Nanobody mutants against the chemotaxis protein CheW

An arginine on a loop stood out in a binding site built mostly from strands, with a small hydrophobic patch on a helix. The site belonged to the chemotaxis protein CheW from Spongiibacteraceae, and the binder was a nanobody. Structures and effects on binding were all computed, not measured.

The target sequence was: MSHADIMAGSNAESDSKQYLTFYLNGEEYGVEILRVQGIQGWDTVTPIPHSPEYILGVMNLRGAIVPIIDLRKRFNMPDMDIGKTTVIIVVKTHNDGESRTIGMVTDAVSEVYSIDENALQPLPDFGGSVSSEFVKGLSTIEDKMLILLDIDRLLDIRDKLAPNSQSSAA

The starting nanobody was: EVQLVESGGGLVQPGRSLTLSCAASGFMLSGLYLGWYRQAPGKQRELVAAIIKGGTNYADSVKGRFTISRDNAKNSIYLQMNSLRPEDTALYYCAALDLKRDVSYWGQGTQVTVSS

Predicted complex (target, then binder):
């Protein structure tokens, strides 16, 4: 394989970022795929005392203790039973020079799209399910509206956890 | 049976090179989102390199030193690691995201130790 063949295979790379998309309550949302550490189906979560209802607890993922966030509860959406398509998307966030791994419970995973971030439209903050502070913007792809999330703001749970779940003393 | 198997780890001196391999069996890597991750003792697992639609991506700490590649005919991915440093010491895992099955696959890991 020549060097030119490798370069030709990346023609769509400029200014676009790839997003893994998923469903919540019939709407499609996206996170940057380079933030994704993995995906898995639902499994048992160990509750954390004194945490917000949307923090379901923690899960042991390959030796790491990972907080699990119910995105429906985070967005005040109707509750839904865990189904066959329920997927935990494991992502890495960055806040104040710190990285954290967090699992997000979603209704179903969908696809990966390349998104031109220069063409994003803002989400009006008029009291919908998702606050605009947690949204990078909207994109329309293949006649679908995608709501692209700012996971650093959405999943900033540094002050919401009991000290033991994030303590370096552990 | 679905399996990812890493190989090529070992003990190397600083400044030397090492090539890691990851072979898949029971499924095809073509069309999946693939990466190499590493976990040093006492640290969280981190993405090192990824092959995604539109190209390859690298953690800042390895840019210019590490190269990820794919060989679809051998159903394998590789990580070429040059100019190794002691801070590259870690257990290295390959991983694949399979969106159709809602699963990520992980290998058992291969140890890389960079020491005099």
């Amino acid at each position: 394989m020549s060097h030119a063949d490798i370069m030709a295979g990346s023609n769509a790379e400029s200014d676009s970022k790839q997003y893994l998309t998923f469903y919540l309550n019939g709407e499609e949302y996206g996170v940057e795929i380079l933030r994704v550490q993995g995906i898995q189906g639902w499994d048992t979560v160990t509750p954390i005392p004194h945490s917000p209802e949307y923090i379901l607890g923690v899960m042991n993922l390959r030796g790491a203790i990972v907080p699990i966030i119910d995105l429906r509860k985070r967005f005040n959406m109707p509750d839904m039973d865990i189904g066959k398509t329920t997927v935990i998307i494991v992502v890495k966030t960055h806040n104040d020079g710190e990285s954290r791994t967090i699992g997000m419970v979603t209704d179903a995973v969908s696809e990966v799209y390349s998104i031109d971030e220069n063409a994003l439209q803002p989400l009006p903050d008029f009291g919908g399910s998702v606050s605009s502070e947690f949204v990078k913007g909207l994109s329309t792809i293949e006649d679908k509206m995608l709501i692209l999330l700012d996971i650093d703001r959405l999943l900033d749970i540094r002050d919401k956890l009991a000290p033991n779940s994030q303590s370096s003393a552990a | 049976e679905v399996q990812l198997v890493e190989s090529g780890g070992g003990l190397v001196q600083p400044g030397r090179s090492l090539t890691l391999s990851c072979a898949a069996s029971g499924f095809m890597l073509s069309g999946l989102y693939l990466g190499w991750y590493r976990q040093a003792p006492g640290k969280q697992r981190e993405l090192v390199a990824a092959i995604i639609k539109g190209g390859t991506n690298y953690a800042d700490s390895v840019k210019g030193r590490f190269t990820i590649s794919r060989d679809n005919a051998k159903n394998s991915i590789y990580l070429q690691m040059n100019s190794l440093r002691p801070e590259d010491t870690a257990l290295y895992y390959c991983a694949a995201l399979d969106l159709k099955r809602d699963v990520s696959y992980w290998g058992q890991g291969t140890q890389v130790t960079v020491s005099s």

Numbering ran sequentially along each chain, not by an antibody scheme. At the start, the binder's CDR1 and CDR2 lay against target Q18, I33, L34, E111 and V112, while CDR3 reached target L20, I39, V87, V109 and E111. Framework Y37 met target V36 and Q37, and framework W106 rested on that loop arginine, R62. Each mutant was made from, and compared with, the best design so far, called the baseline.

With S104→D in CDR3, predicted affinity stayed about the same. The serine had hydrogen-bonded to the backbone of target I39, including a backbone-to-backbone bond. Aspartate lost that pairing, kept one bond and added a salt bridge to target R62, perhaps an even trade. The baseline kept its serine.

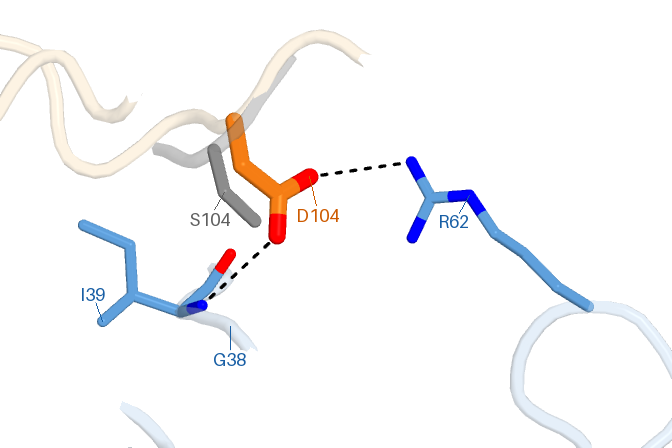
S104→D is shown with the old side chain in gray, the new one in orange and target G38, I39 and R62 in blue. These views use one predicted model apiece and draw its polar contacts as dashes; the description keeps to bonds found in a majority of the models.

D102→A, also in CDR3, gave a better predicted binder. Aspartate had lain against target V87, whereas alanine made a backbone-to-backbone hydrogen bond with target G41. Removing a charge from beside a hydrophobic side chain may have let the loop settle against the strand. This mutant became the baseline.

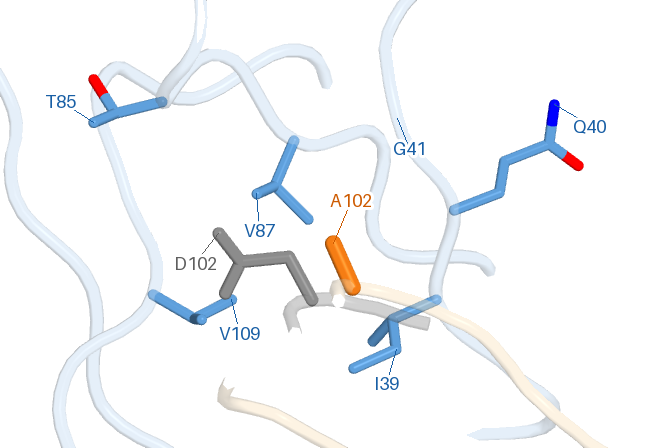
D102→A is shown near target I39, G41 and V87.

Y58→M in CDR2 left predicted affinity essentially unchanged. Both side chains only grazed target L34, so there was apparently little to gain or lose.

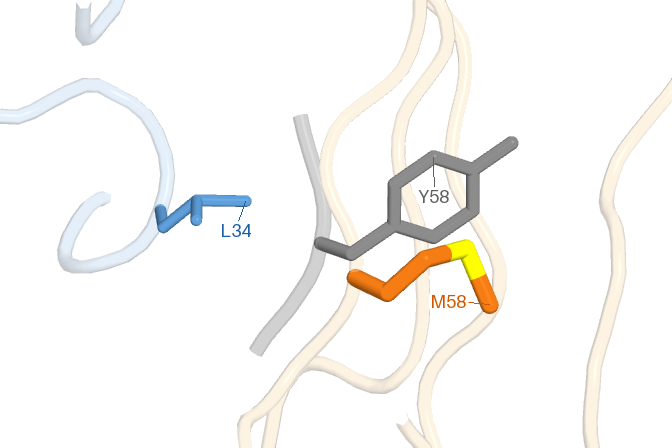
Y58→M is shown beside target L34.

Predicted affinity fell sharply with Y33→K/K53→N. In CDR1, Y33 had rested on target V112, and in CDR2, K53 had formed a salt bridge with target E111. The mutant could not be placed reliably on CheW, so its contacts were unknown. A charge on a hydrophobic surface and the removal of a salt bridge were both plausible causes.

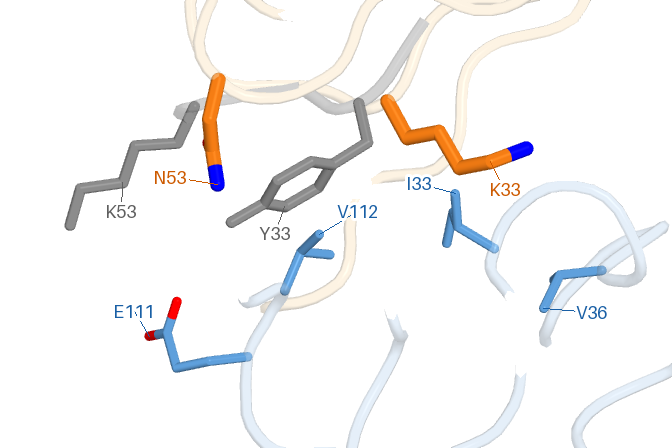
Y33→K/K53→N is shown with target I33, V36, E111 and V112.

Y58→F made neither a better nor a poorer predicted binder. Without its hydroxyl, the ring still just brushed target L34, suggesting that the hydroxyl had contributed little.

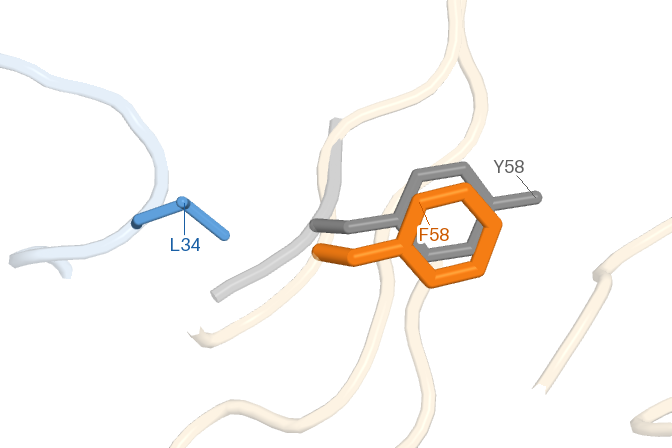
Y58→F is shown next to target L34.

For N57→Q in CDR2, predicted affinity held steady. Asparagine had leaned on target Q18 and L34. The longer glutamine stayed against L34 and hydrogen-bonded to the backbone of Q18, but that new bond brought no evident advantage, and the mutation was not kept.

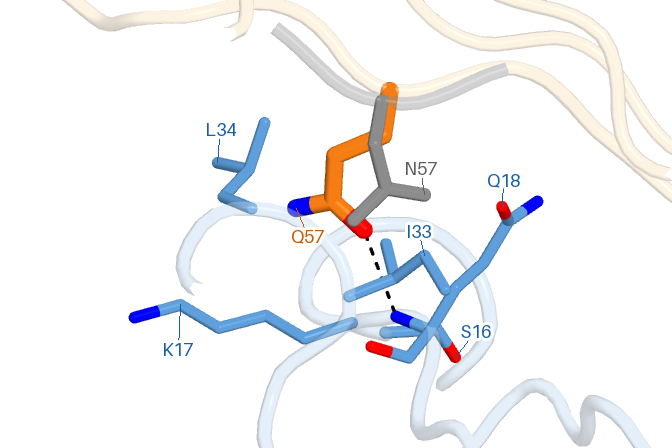
N57→Q is shown with target Q18, I33 and L34.

L97→D/D98→E in CDR3 produced a far poorer predicted binder. L97 had packed against target I39, which D98 only skimmed, and no dependable bound arrangement emerged for the mutant. Putting a carboxylate where leucine had covered an isoleucine seemed the likelier problem, although neither mutation was tried alone.

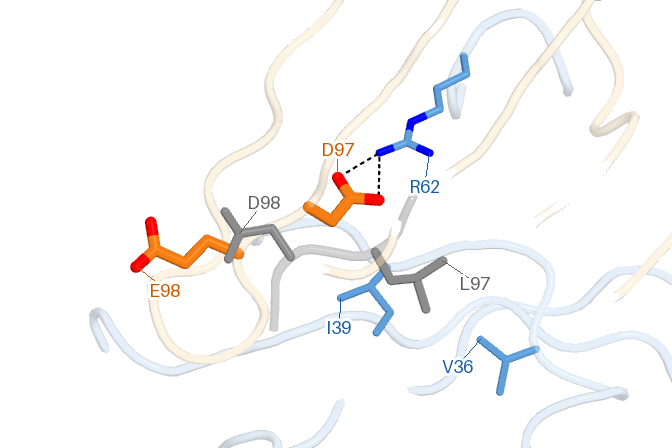
L97→D/D98→E is shown near target V36, I39 and R62.

Y58→N had no appreciable effect on predicted affinity. Like tyrosine, asparagine made only glancing contact with target L34. Aromatic, flexible and small polar side chains had all fared alike here, as might be expected at the rim of an interface.

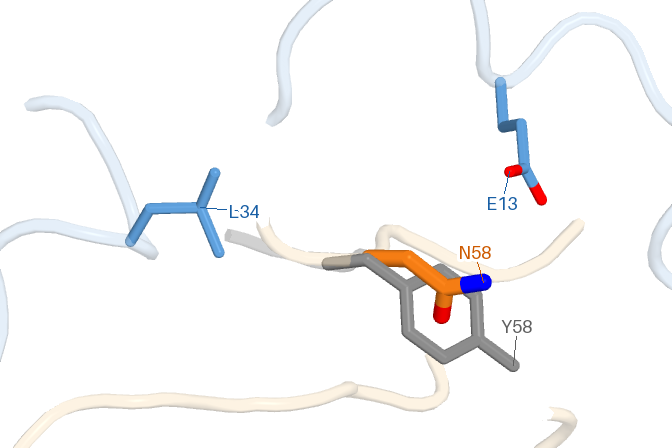
Y58→N is shown with target E13 and L34.

With A102→P/V103→Y in CDR3, predicted affinity fell. Proline sat against target I39 and V87, but alanine's backbone bond to target G41 was gone. Binder residue 103 hardly reached target I39 as either valine or tyrosine. Proline's rigid ring and missing amide hydrogen could have explained the loss, though a cost from the tyrosine could not be excluded.

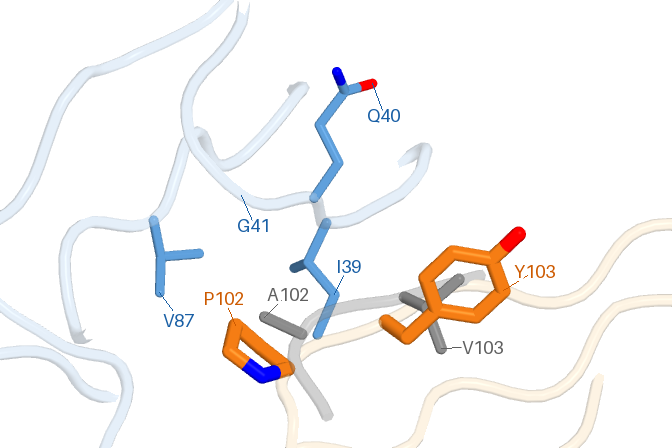
A102→P/V103→Y is shown alongside target I39, Q40, G41 and V87.

N57→E was about as good a predicted binder as the baseline. Glutamate lay against target Q18 and L34 just as asparagine had, and its charge found no salt-bridge partner.

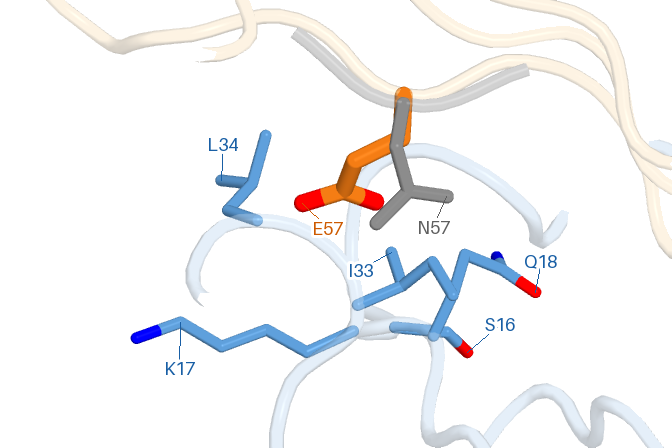
N57→E is shown near target K17, Q18 and L34.

N57→T/A59→Y in CDR2 also left predicted affinity level. Threonine kept the contact with target Q18 but gave up target L34. The new tyrosine brushed that leucine from a position where alanine had made no consistent contact. The baseline still carried only D102→A.

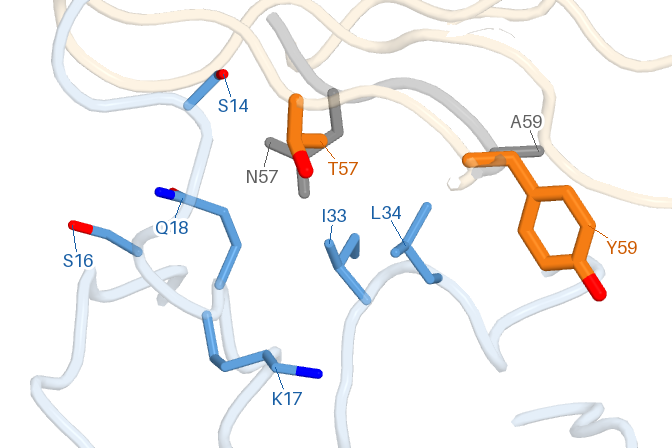
N57→T/A59→Y is shown with target Q18, I33 and L34.

Predicted affinity rose with I52→Y/S104→D. In CDR2, isoleucine had touched target Q18 and V112, while tyrosine kept V112 and hydrogen-bonded to target E111. D104 gave up serine's backbone pairing with target I39, but kept one hydrogen bond, packed against that residue and formed a salt bridge with target R62. Elsewhere, binder N57 gained a hydrogen bond to target Q18, and binder L99 lost contact with target E111. Since S104→D alone had been neutral in the starting design, the gain probably came from the tyrosine or from the combination. Both mutations entered the baseline.

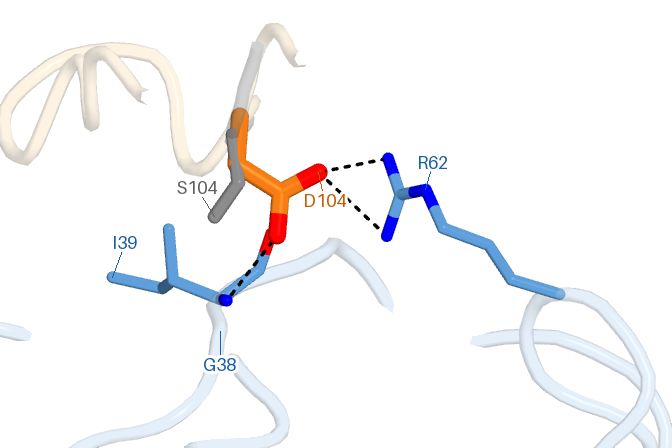
S104→D is shown with target G38, I39 and R62.

Y33→L in CDR1 made a far better predicted binder. In this baseline the tyrosine had rested on target I33, and leucine did the same. The gains appeared in CDR2, where Y52 now packed against target E111 and N57 bonded to the backbone of target Q18. A smaller, nonpolar side chain may have suited the patch and let its neighbours fit more closely, though the contacts only partly explained so large a change. Leucine was carried forward.

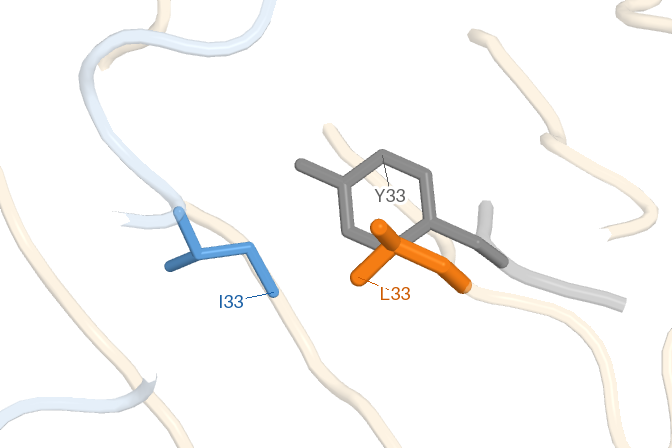
Y33→L is shown beside target I33.

With A102→N/D104→W, predicted affinity fell steeply. Asparagine stayed against target V87 but lost the backbone bond to target G41. Tryptophan covered target G38 and I39, without aspartate's hydrogen bond to I39 or its salt bridge to target R62. The nanobody also shifted, and its L97 and L99 came away from target G38 and L20, respectively. The added bulk may have unseated CDR3, but the two mutations' shares could not be separated.

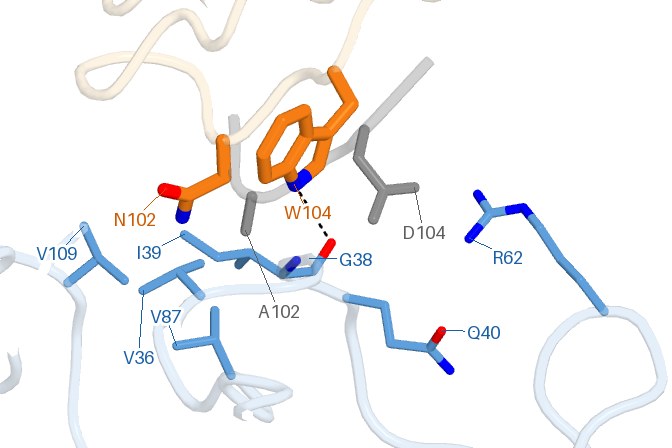
A102→N/D104→W is shown among target G38, I39, R62 and V87.

G54→T/G55→K in CDR2 made little difference to predicted affinity. Binder residue 54 had no lasting contact before or after, while lysine lay against target Q18, which glycine had only grazed. The extra contact apparently added little, and both glycines stayed.

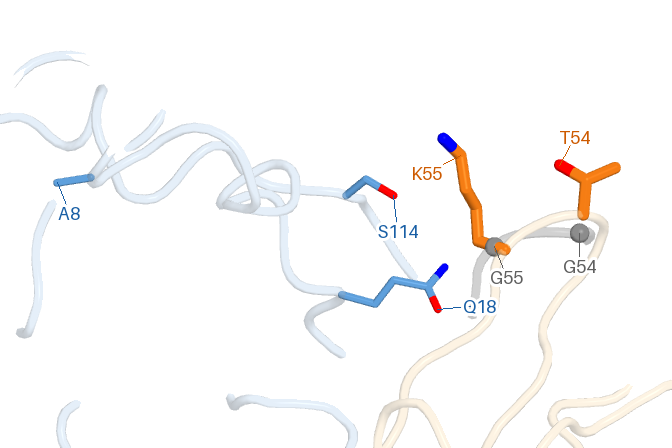
G54→T/G55→K is shown with target A8, Q18 and S114.

G54→L yielded a comparable predicted binder. Neither glycine nor leucine engaged CheW steadily, so the added hydrophobic group seemed to have nothing to cover.

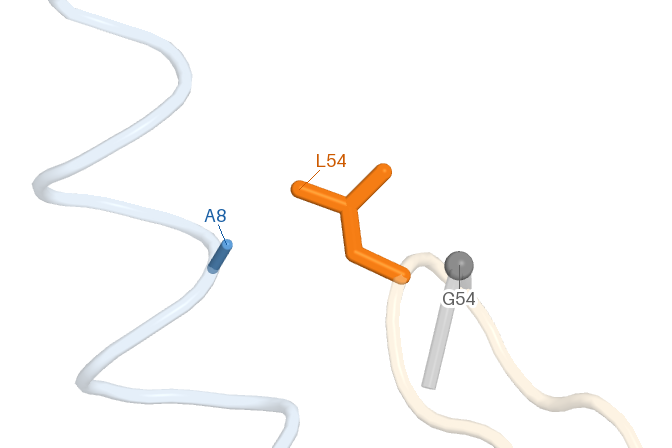
G54→L is shown with target A8.

K53→Y/D104→W was a much poorer predicted binder. Tyrosine made no stable contact where lysine had paired with target E111. Tryptophan spread over target V36, G38 and I39, at the expense of the hydrogen bond to I39 and the salt bridge to R62. Binder L99 regained target E111, but framework Q44 left target S99 and binder L97 left target G38. The new packing apparently could not make up for these losses, which included both salt bridges.

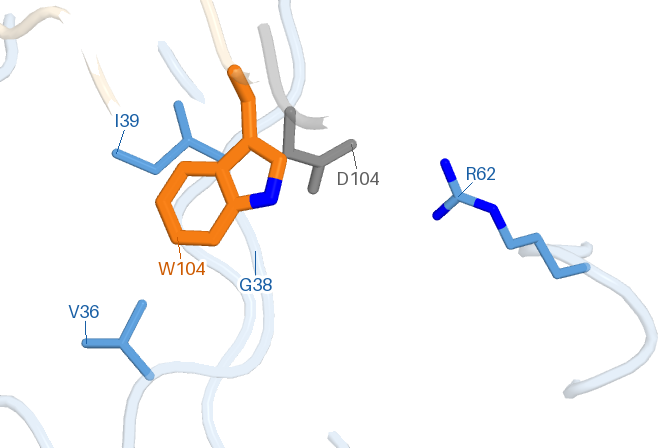
D104→W is shown near target V36, G38, I39 and R62.

Predicted affinity fell with G55→Q/D104→Q. Where glycine had skimmed target Q18, binder Q55 hydrogen-bonded to it and to target S114. Binder Q104 kept aspartate's contacts with target I39 but lacked the salt bridge to target R62. In the framework, R45 switched its backbone bond from target K92 to target Q37. Binder Q44 and N57 lost their bonds to the backbones of target S99 and Q18, while binder L99 picked up target E111. The missing charge was a plausible cause, though it was not isolated, and the baseline stood.

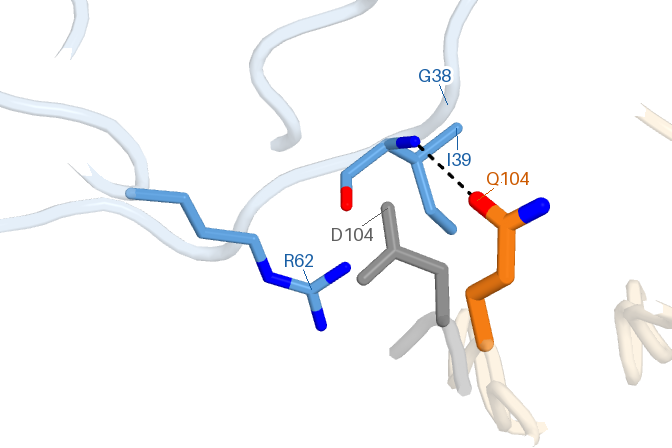
D104→Q is shown beside target G38, I39 and R62.

The best design overall carried Y33→L/I52→Y/D102→A/S104→D and was a far better predicted binder than the start, with a confidently modelled interface.

Its sequence was: EVQLVESGGGLVQPGRSLTLSCAASGFMLSGLLLGWYRQAPGKQRELVAAIYKGGTNYADSVKGRFTISRDNAKNSIYLQMNSLRPEDTALYYCAALDLKRAVDYWGQGTQVTVSS

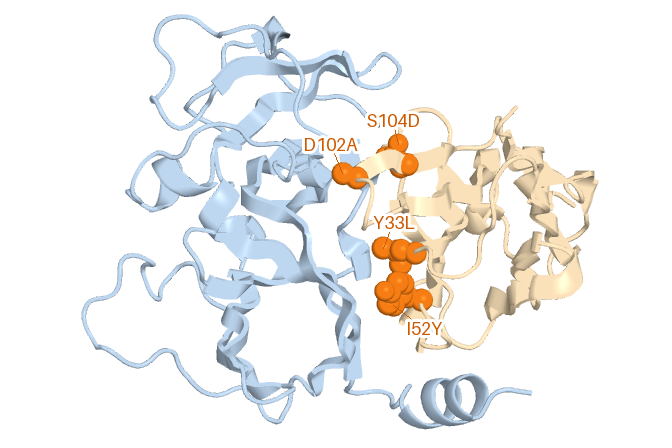
The whole final complex is shown with CheW in pale blue, the nanobody in pale orange and the side chains that differ from the start as orange spheres.

Taken together, the predictions favored compact nonpolar side chains on CheW's hydrophobic patches, with polar partners for its exposed backbone and charges. The clearest cases, each isolated by a single mutation, were leucine at binder position 33, against target I33, and alanine at 102, beside target V87 and backbone-bonded to target G41. Evidence from paired mutations favored tyrosine at 52 and lysine at 53 around target E111, leucine at 97 against target I39, and aspartate at 104 linking target I39 and R62, although that aspartate had brought no gain alone. Binder Y37, Q44, R45, L47, L99 and W106 also carried the interface but were never varied.

Binder positions 54, 55, 57, 58 and 59 accepted changes without predicted benefit, even when these added contacts. The changes to avoid, all seen in double mutants, were charge at 33 or 97, proline or asparagine at 102, tryptophan at 104, and removal of the charges facing target E111 and R62.